The target is a bacterial glutaredoxin: MSDTLELYYMPTCPFCRRVLNYMEVHNIDIPRHDITSEPTARTTLEEQGGKMQVPCLFINGKPLFESDDIITFLETAFHVNDEGDQSIQDVVQTEAGD

The starting antibody Fv, numbered sequentially along each chain, is: VH: QVQLQESGPGLVKPSETLSLTCTVSGFSVSSNWQHWVRQAPGKGLEWLGVIRGDEYADYNTPFTSRLTISVDTSKNQFSLKLSSVTAADTAVYYCAREDDLSLAHWGQGTLVTVSS VL: EIVLTQSPDFQSVTPKEKVTITCRASQSVSFLLHWYQQKPDQSPKLLIKHASTLESGIPSRFSGSGSGTDFTLTINSLEAEDAATYYCQQSQDPPFTFGQGTKLEIK

Here is the predicted structure of the unmutated complex.
């Protein structure tokens, strides 16, 4: 992995929770910064992100907003669905209790 | 130039469904959070809920069983449906767009009266 | 649910005087407290975001301060056009509640 990824978020934001849950389900471990508890995170998001909006994924220092766009990027970058048969197997094994 | 405009019937009978549409221009309804806020005559502002273009919505607790907020990205619109209305639902209804985690843009508001 | 309590509910003030309106949150909202002005028969207008950041186009006589639970809106030289109802709102945690409002009258 050559990309530098950092997620800026708020714990109570529903759209942030969607991204965080996606990362947890797929074992994606990216540094995370809570803008409500970390003053430098607030400043970084405002200055380098250009707006106070969460979630925001910085990709090599460039901001990507919108939870769906972030999830789409993560899906591609971490090859979540590159192995279609493997993804189907993983879903079948995980969803067997349904 | 960001603009929002509410539209819908101004009179709704008790027990029926209140239905409003907010038409948005100057930005995409899918690019940020859109809110509904209401104000009963002579009263303060009451937050109802929020939605984004992926149709994830979050509602104020008293309204979770009666309120549906939806989006139509092809028309750049979002909508409110409030079922089982009573006189207590008489209010000016505002749509608003969030920017920088605050409600930066508001529609003009539309009065909805619930009366027999 | 986070309750925002404004003080005072109503104030009659003389032009050119300093006006202070407070908003107290029932739990921390960090910097996510915003101030709106609403004139009769008009939509609310954002004045101050993030506790202290003046929105574009708002006169510099308006200012905000505070963090956590205690916030203040200040009008440093009141003008007649500032007669309105003022609301605080938090965006820390849904539901994104408003304060009950402070009505400001001239004279």
């Amino acid at each position: 992995m050559s990309d530098t990824l950092e997620l800026y978020y708020m714990p109570t934001c529903p759209f942030c929770r969607r991204v965080l849950n996606y990362m947890e389900v797929h074992n994606i471990d990216i540094p995370r910064h809570d803008i409500t508890s970390e003053p430098t995170a607030r400043t970084t998001l405002e200055e380098q992100g250009g707006k106070m909006q969460v979630p925001c994924l910085f990709i090599n220092g460039k901001p990507l907003f919108e939870s769906d766009d972030i999830i789409t990027f993560l899906e591609t970058a971490f090859h979540v669905n590159d192995e279609g048969d493997q993804s189907i197997q993983d879903v079948v094994q995980t969803e067997a209790g349904d | 130039q960001v603009q929002l405009q509410e539209s819908g019937p101004g009179l709704v009978k008790p027990s029926e469904t209140l239905s409003l549409t907010c038409t948005v221009s100057g930005f995409s309804v899918s690019s940020n959070w859109q809110h509904w806020v209401r104000q009963a005559p002579g009263k303060g502002l009451e937050w109802l809920g929020v939605i984004r273009g992926d149709e994830y919505a979050d509602y104020n607790t008293p309204f979770t069983s009666r309120l549906t907020i939806s989006v139509d990205t092809s028309k750049n619109q979002f909508s409110l449906k409030l079922s089982s209305v009573t006189a207590a639902d008489t209010a000016v209804y505002y749509c608003a767009r969030e920017d920088d985690l605050s409600l930066a843009h508001w529609g003009q508001g539309t009065l909805v009266t619930v009366s027999s | 649910e986070i309750v925002l309590t404004q003080s005072p509910d109503f104030q009659s003030v003389t032009p050119k005087e300093k006006v202070t309106i407070t908003c107290r949150a029932s739990q921390s909202v960090s910097f996510l407290l915003h101030w709106y002005q609403q004139k009769p028969d008009q939509s609310p207008k954002l004045l101050i975001k993030h506790a202290s950041t003046l929105e574009s186009g708002i006169p510099s006589r308006f200012s905000g301060s505070g963090s956590g639970t205690d916030f203040t809106l200040t009008i440093n030289s009141l003008e007649a056009e500032d007669a309105a109802t003022y609301y605080c709102q938090q965006s820390q945690d849904p539901p994104f509640t408003f304060g009950q409002g402070t009505k400001l009258e001239i004279k």

All structures and binding effects here are computed, not measured, and may be mistaken.

The VH D54Q + VL D93Y mutant is predicted to bind less avidly than the starting design, which remains the parent. VH D54 has no steady partner, while VL D93 rests against target T12. The variant cannot be placed reliably, so crowding by the larger tyrosine is only a possibility.

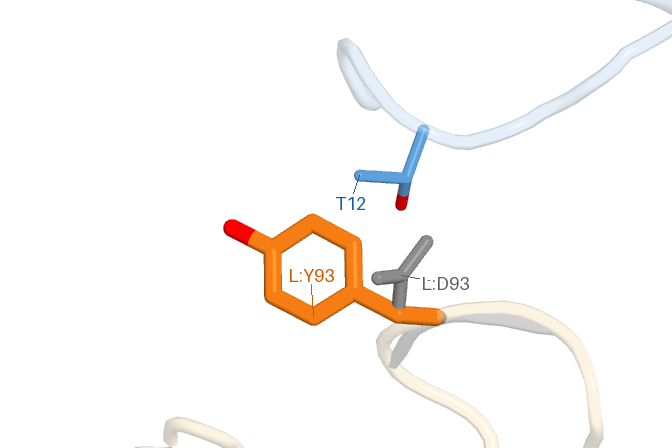
VL D93Y is overlaid on the parent's pose near target T12, with the old side chain gray, the new one orange and target residues blue. Dashes in these pictures mark polar contacts in a single prediction; the text counts only contacts that most of the models share.

Grafting VH D54I + VH L101Y onto the parent loosens its predicted grip. VH L101 lies against target M52, and their backbones share a hydrogen bond. Tyrosine may fit this loop poorly, but the variant has no dependable pose, and the isoleucine could also contribute.

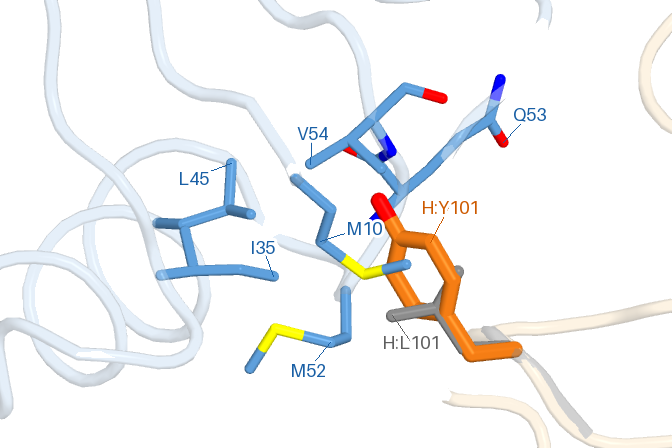
VH L101Y is overlaid on the parent's pose near target M10, I35 and M52.

With VH D100R + VH L101E, the binder is expected to bind more weakly than the parent. Both original residues touch target M52 and hydrogen-bond to its backbone. Reversing one charge and adding another beside a nonpolar methionine plausibly disturbs this arrangement, though the new geometry is uncertain.

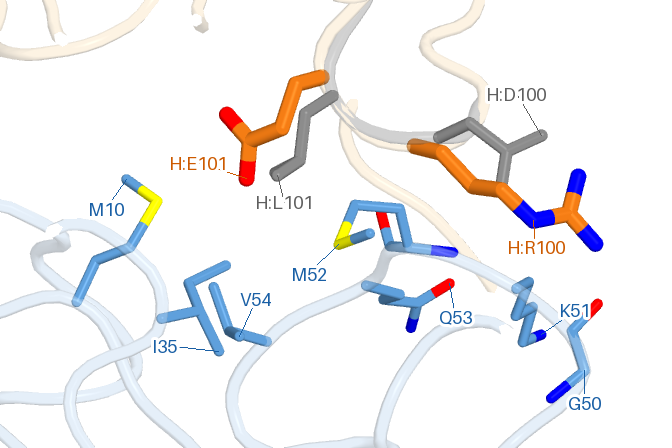
VH D100R + VH L101E is overlaid on the parent's pose near target K51, M52 and Q53.

For VH S31T + VH D100L, the predicted effect on binding is unfavorable. VH S31 only grazes target E66, whereas VH D100 hydrogen-bonds to the target M52 backbone, something a leucine side chain cannot do. That is a possible cause, but no trustworthy pose confirms it.

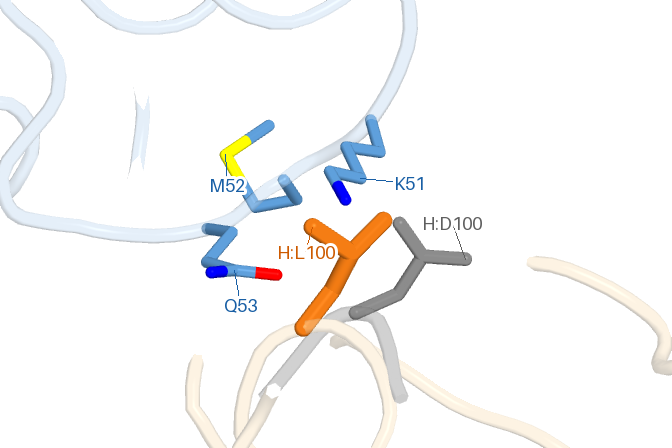
VH D100L is overlaid on the parent's pose near target K51, M52 and Q53.

VH R52Y is predicted to favor complex formation greatly, and this variant becomes the parent. In CDR-H2, the arginine leans on target F15 and forms a salt bridge with target E66. Tyrosine keeps both partners, now reaching the glutamate through a hydrogen bond. Its ring probably suits the helical phenylalanine better, while still offering a polar group to the neighboring acid.

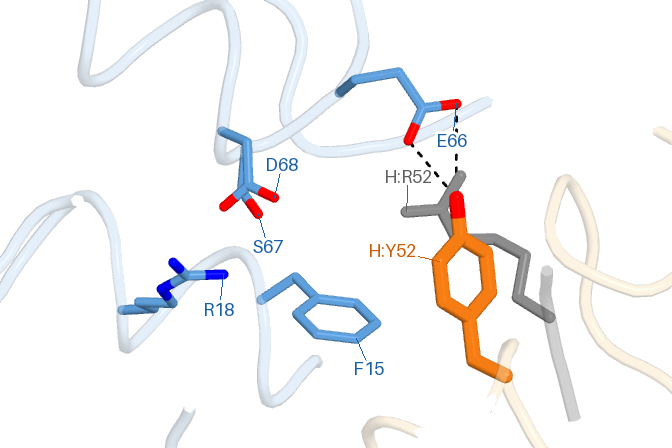
VH R52Y is shown with target F15, R18, E66 and D68.

With VH A57T + VL P94F, recognition of the target is expected to improve, and both mutations are carried forward. VH position 57 makes no lasting contact before or after. In CDR-L3, VL F94 reaches target P14, which the original proline does not steadily touch. Aromatic rings pair well with proline, making this the likelier source of the gain, although the mutations are not separated here.

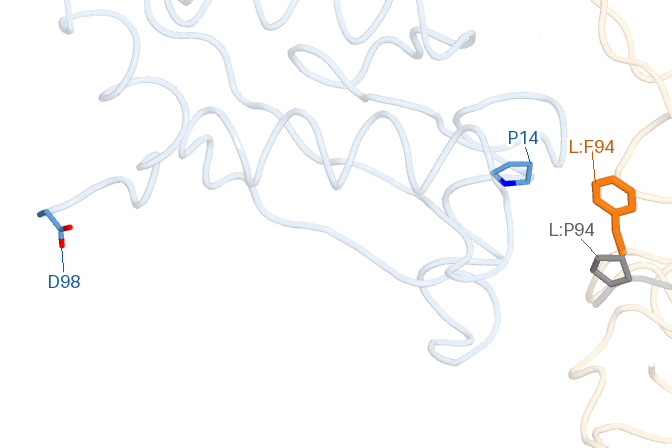
VL P94F is shown with target P14 and D98.

The VL H50F + VL F94Y mutant is predicted to bind far less avidly than the parent. The new rings retain their respective partners, target M52 and P14. Elsewhere, however, VH D100 loses its hydrogen bond to the target M52 backbone, and VH L101 no longer nestles against that residue. VL F50 may unsettle the fit around the methionine, but the added hydroxyl of VL Y94 cannot be excluded.

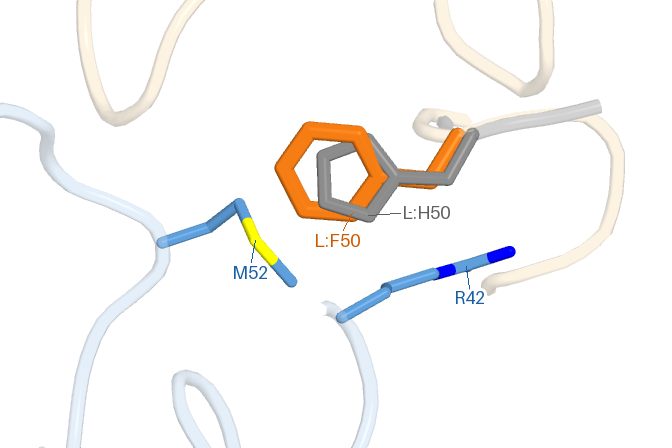
VL H50F is shown with target R42 and M52.

Grafting VH E55R onto the parent leaves its modelled grip about the same, and the mutation is not kept. Arginine turns a like-charge encounter with target D68 into a salt bridge. It also gives up the glutamate's contact with target F15, and VL F94 parts from target P14. These losses may cancel the electrostatic benefit.

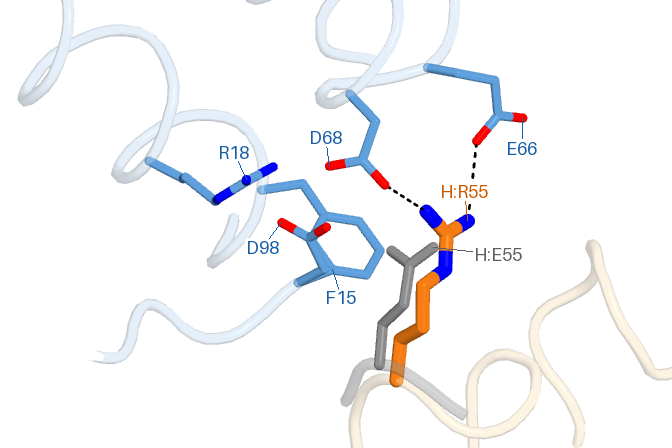
VH E55R is shown with target F15, R18, E66 and D68.

With VL Q92F + VL D93S, the binder is computed to bind more strongly and becomes the new parent. VL F92 preserves the backbone hydrogen bond to target T12 and adds close contact with target T12 and T36. VL S93 touches target T12, as the aspartate does. The ring's coverage of the loop threonines could explain the gain, though removing a charge may help too.

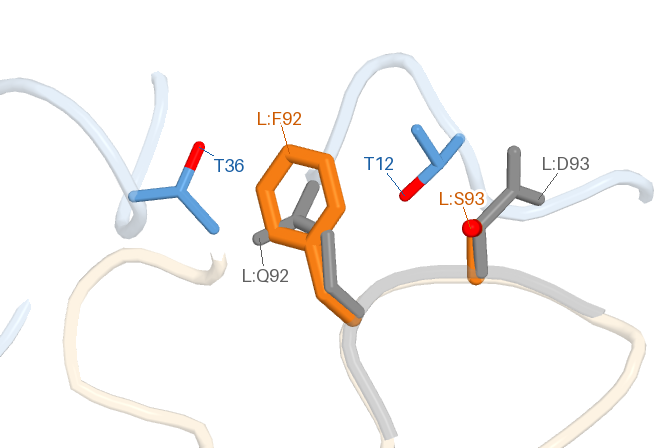
VL Q92F + VL D93S is shown with target T12 and T36.

For VH E55Y + VH L101V, the prediction is strongly unfavorable. The binder adopts a different pose. VH position 55 leaves target D68 to hydrogen-bond with target Y9 and D34. VH position 101 leaves target M52 for target P14 and R18, with a backbone hydrogen bond to target N21. These new contacts reflect the wholesale shift and say little about either mutation at the original site.

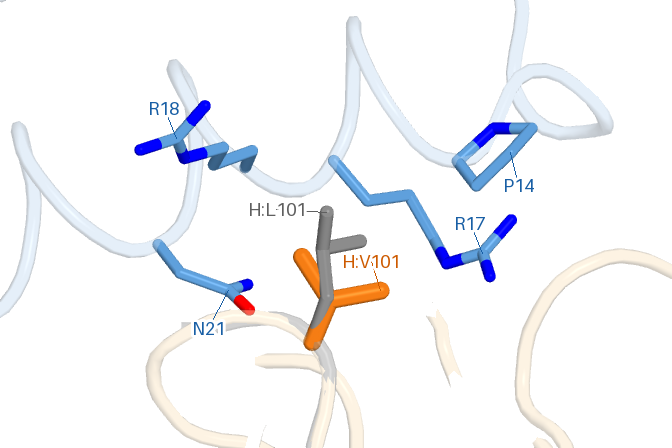
VH L101V is shown near target P14, R18 and N21, with the parent overlaid on the new pose.

VL F94G is predicted to disfavor complex formation. Glycine has no side chain to replace the ring against target P14, so that contact disappears, and CDR-L3 may also become more flexible. This single mutation supports a useful role for the phenylalanine.

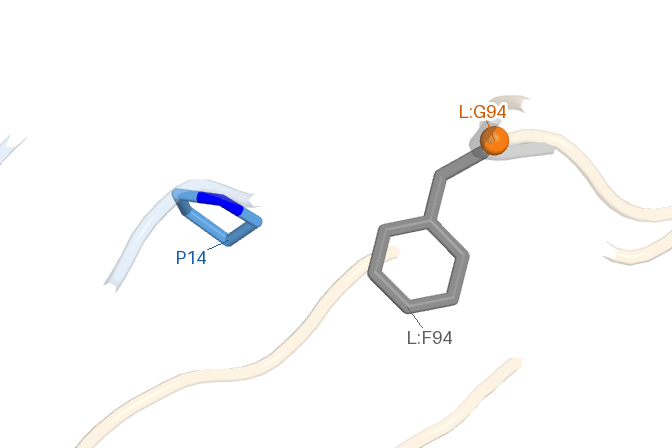
VL F94G is shown with target P14.

Should VH S31R + VL S30L be made, recognition is expected to deteriorate sharply. VH S31 merely brushes target E66, but VL S30, in CDR-L1, sits against target T36 and hydrogen-bonds to its backbone. Leucine adds bulk and lacks the hydroxyl. With no reliable pose, the arginine's share of the loss remains unknown.

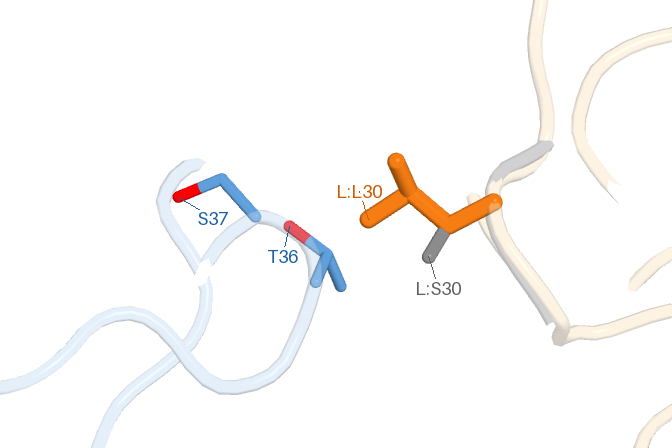
VL S30L is overlaid on the parent's pose near target T36 and S37.

The VH L101Q + VL S30L mutant is predicted to bind far less avidly than the parent. It makes a nonpolar neighbor of target M52 polar and again removes the serine beside target T36. Its placement is unresolved. The large losses in both variants containing VL S30L cast suspicion on that mutation without isolating it.

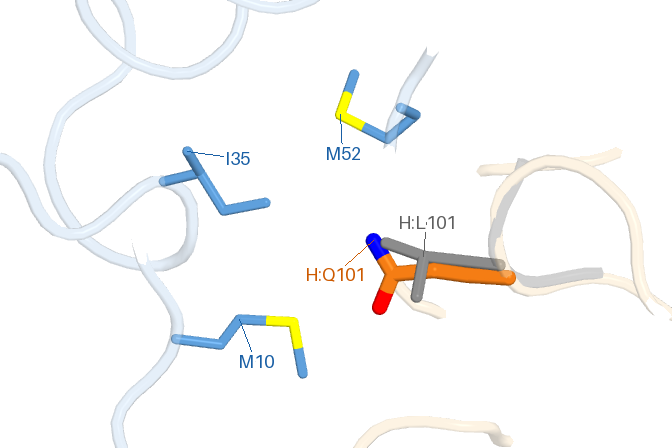
VH L101Q is overlaid on the parent's pose near target M10, I35 and M52.

Grafting VH Y52S + VH L101F onto the parent loosens its computed grip. VH S52 still touches target F15 but loses the hydrogen bond to target E66. VH F101 extends beyond target M52 to target I35, Q53 and V54, while VH D54 replaces VH E55 as the acid near target D68. The phenylalanine's broader reach either fails to offset the lost tyrosine or is itself a poor fit.

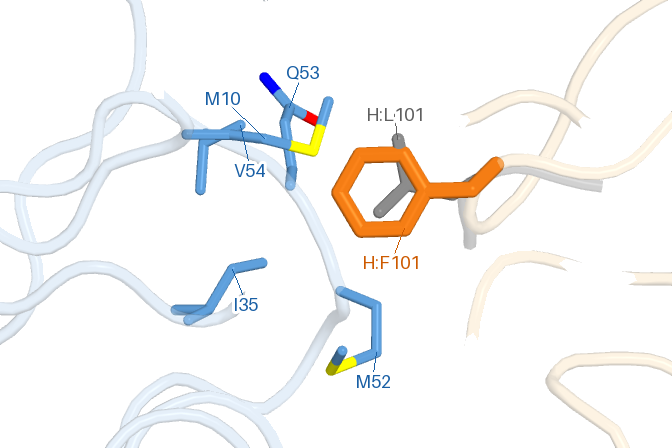
VH L101F is shown with target I35, M52, Q53 and V54.

With VL F92D, the binder is expected to bind more weakly than the parent. The backbone hydrogen bond to target T12 survives, but the ring's contacts with target T12 and T36 vanish, and VL F94 disengages from target P14. The side chain therefore seems to matter, perhaps partly by positioning CDR-L3.

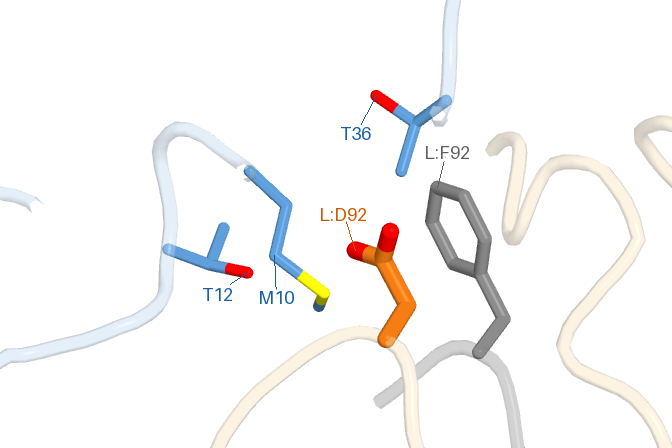
VL F92D is shown with target M10, T12 and T36.

The best design overall carries VH R52Y + VH A57T + VL Q92F + VL D93S + VL P94F. It is predicted to bind far better than the start, with a confidently modelled interface. Its sequence is: VH: QVQLQESGPGLVKPSETLSLTCTVSGFSVSSNWQHWVRQAPGKGLEWLGVIYGDEYTDYNTPFTSRLTISVDTSKNQFSLKLSSVTAADTAVYYCAREDDLSLAHWGQGTLVTVSS VL: EIVLTQSPDFQSVTPKEKVTITCRASQSVSFLLHWYQQKPDQSPKLLIKHASTLESGIPSRFSGSGSGTDFTLTINSLEAEDAATYYCQQSFSFPFTFGQGTKLEIK

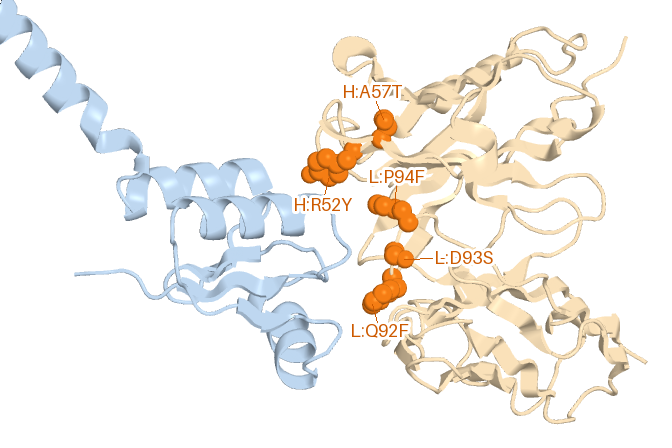
The final complex shows the target in pale blue, the binder in pale orange and side chains that differ from the start as orange spheres.

The predictions favor aromatic side chains around target P14 and F15: VH W33, VH Y56, VL F94 and, most clearly, VH Y52, which also hydrogen-bonds to target E66. At target T12 and T36, they favor a ring at VL position 92, accompanied by the small, polar VL S30 and VL S93. Around target M52, the preferred set remains the hydrogen-bonding VH D100, the aliphatic VH L101 and the polar ring of VL H50. VL F31 and VL L32 supply further nonpolar contact, but neither is varied.

The predictions argue against stripping the CDR-L3 rings, putting leucine at VL position 30 or disturbing the residues around target M52, although the last two cautions rest only on paired mutations. A salt bridge to target D68 brings no predicted gain when contacts with target P14 and F15 are lost alongside it.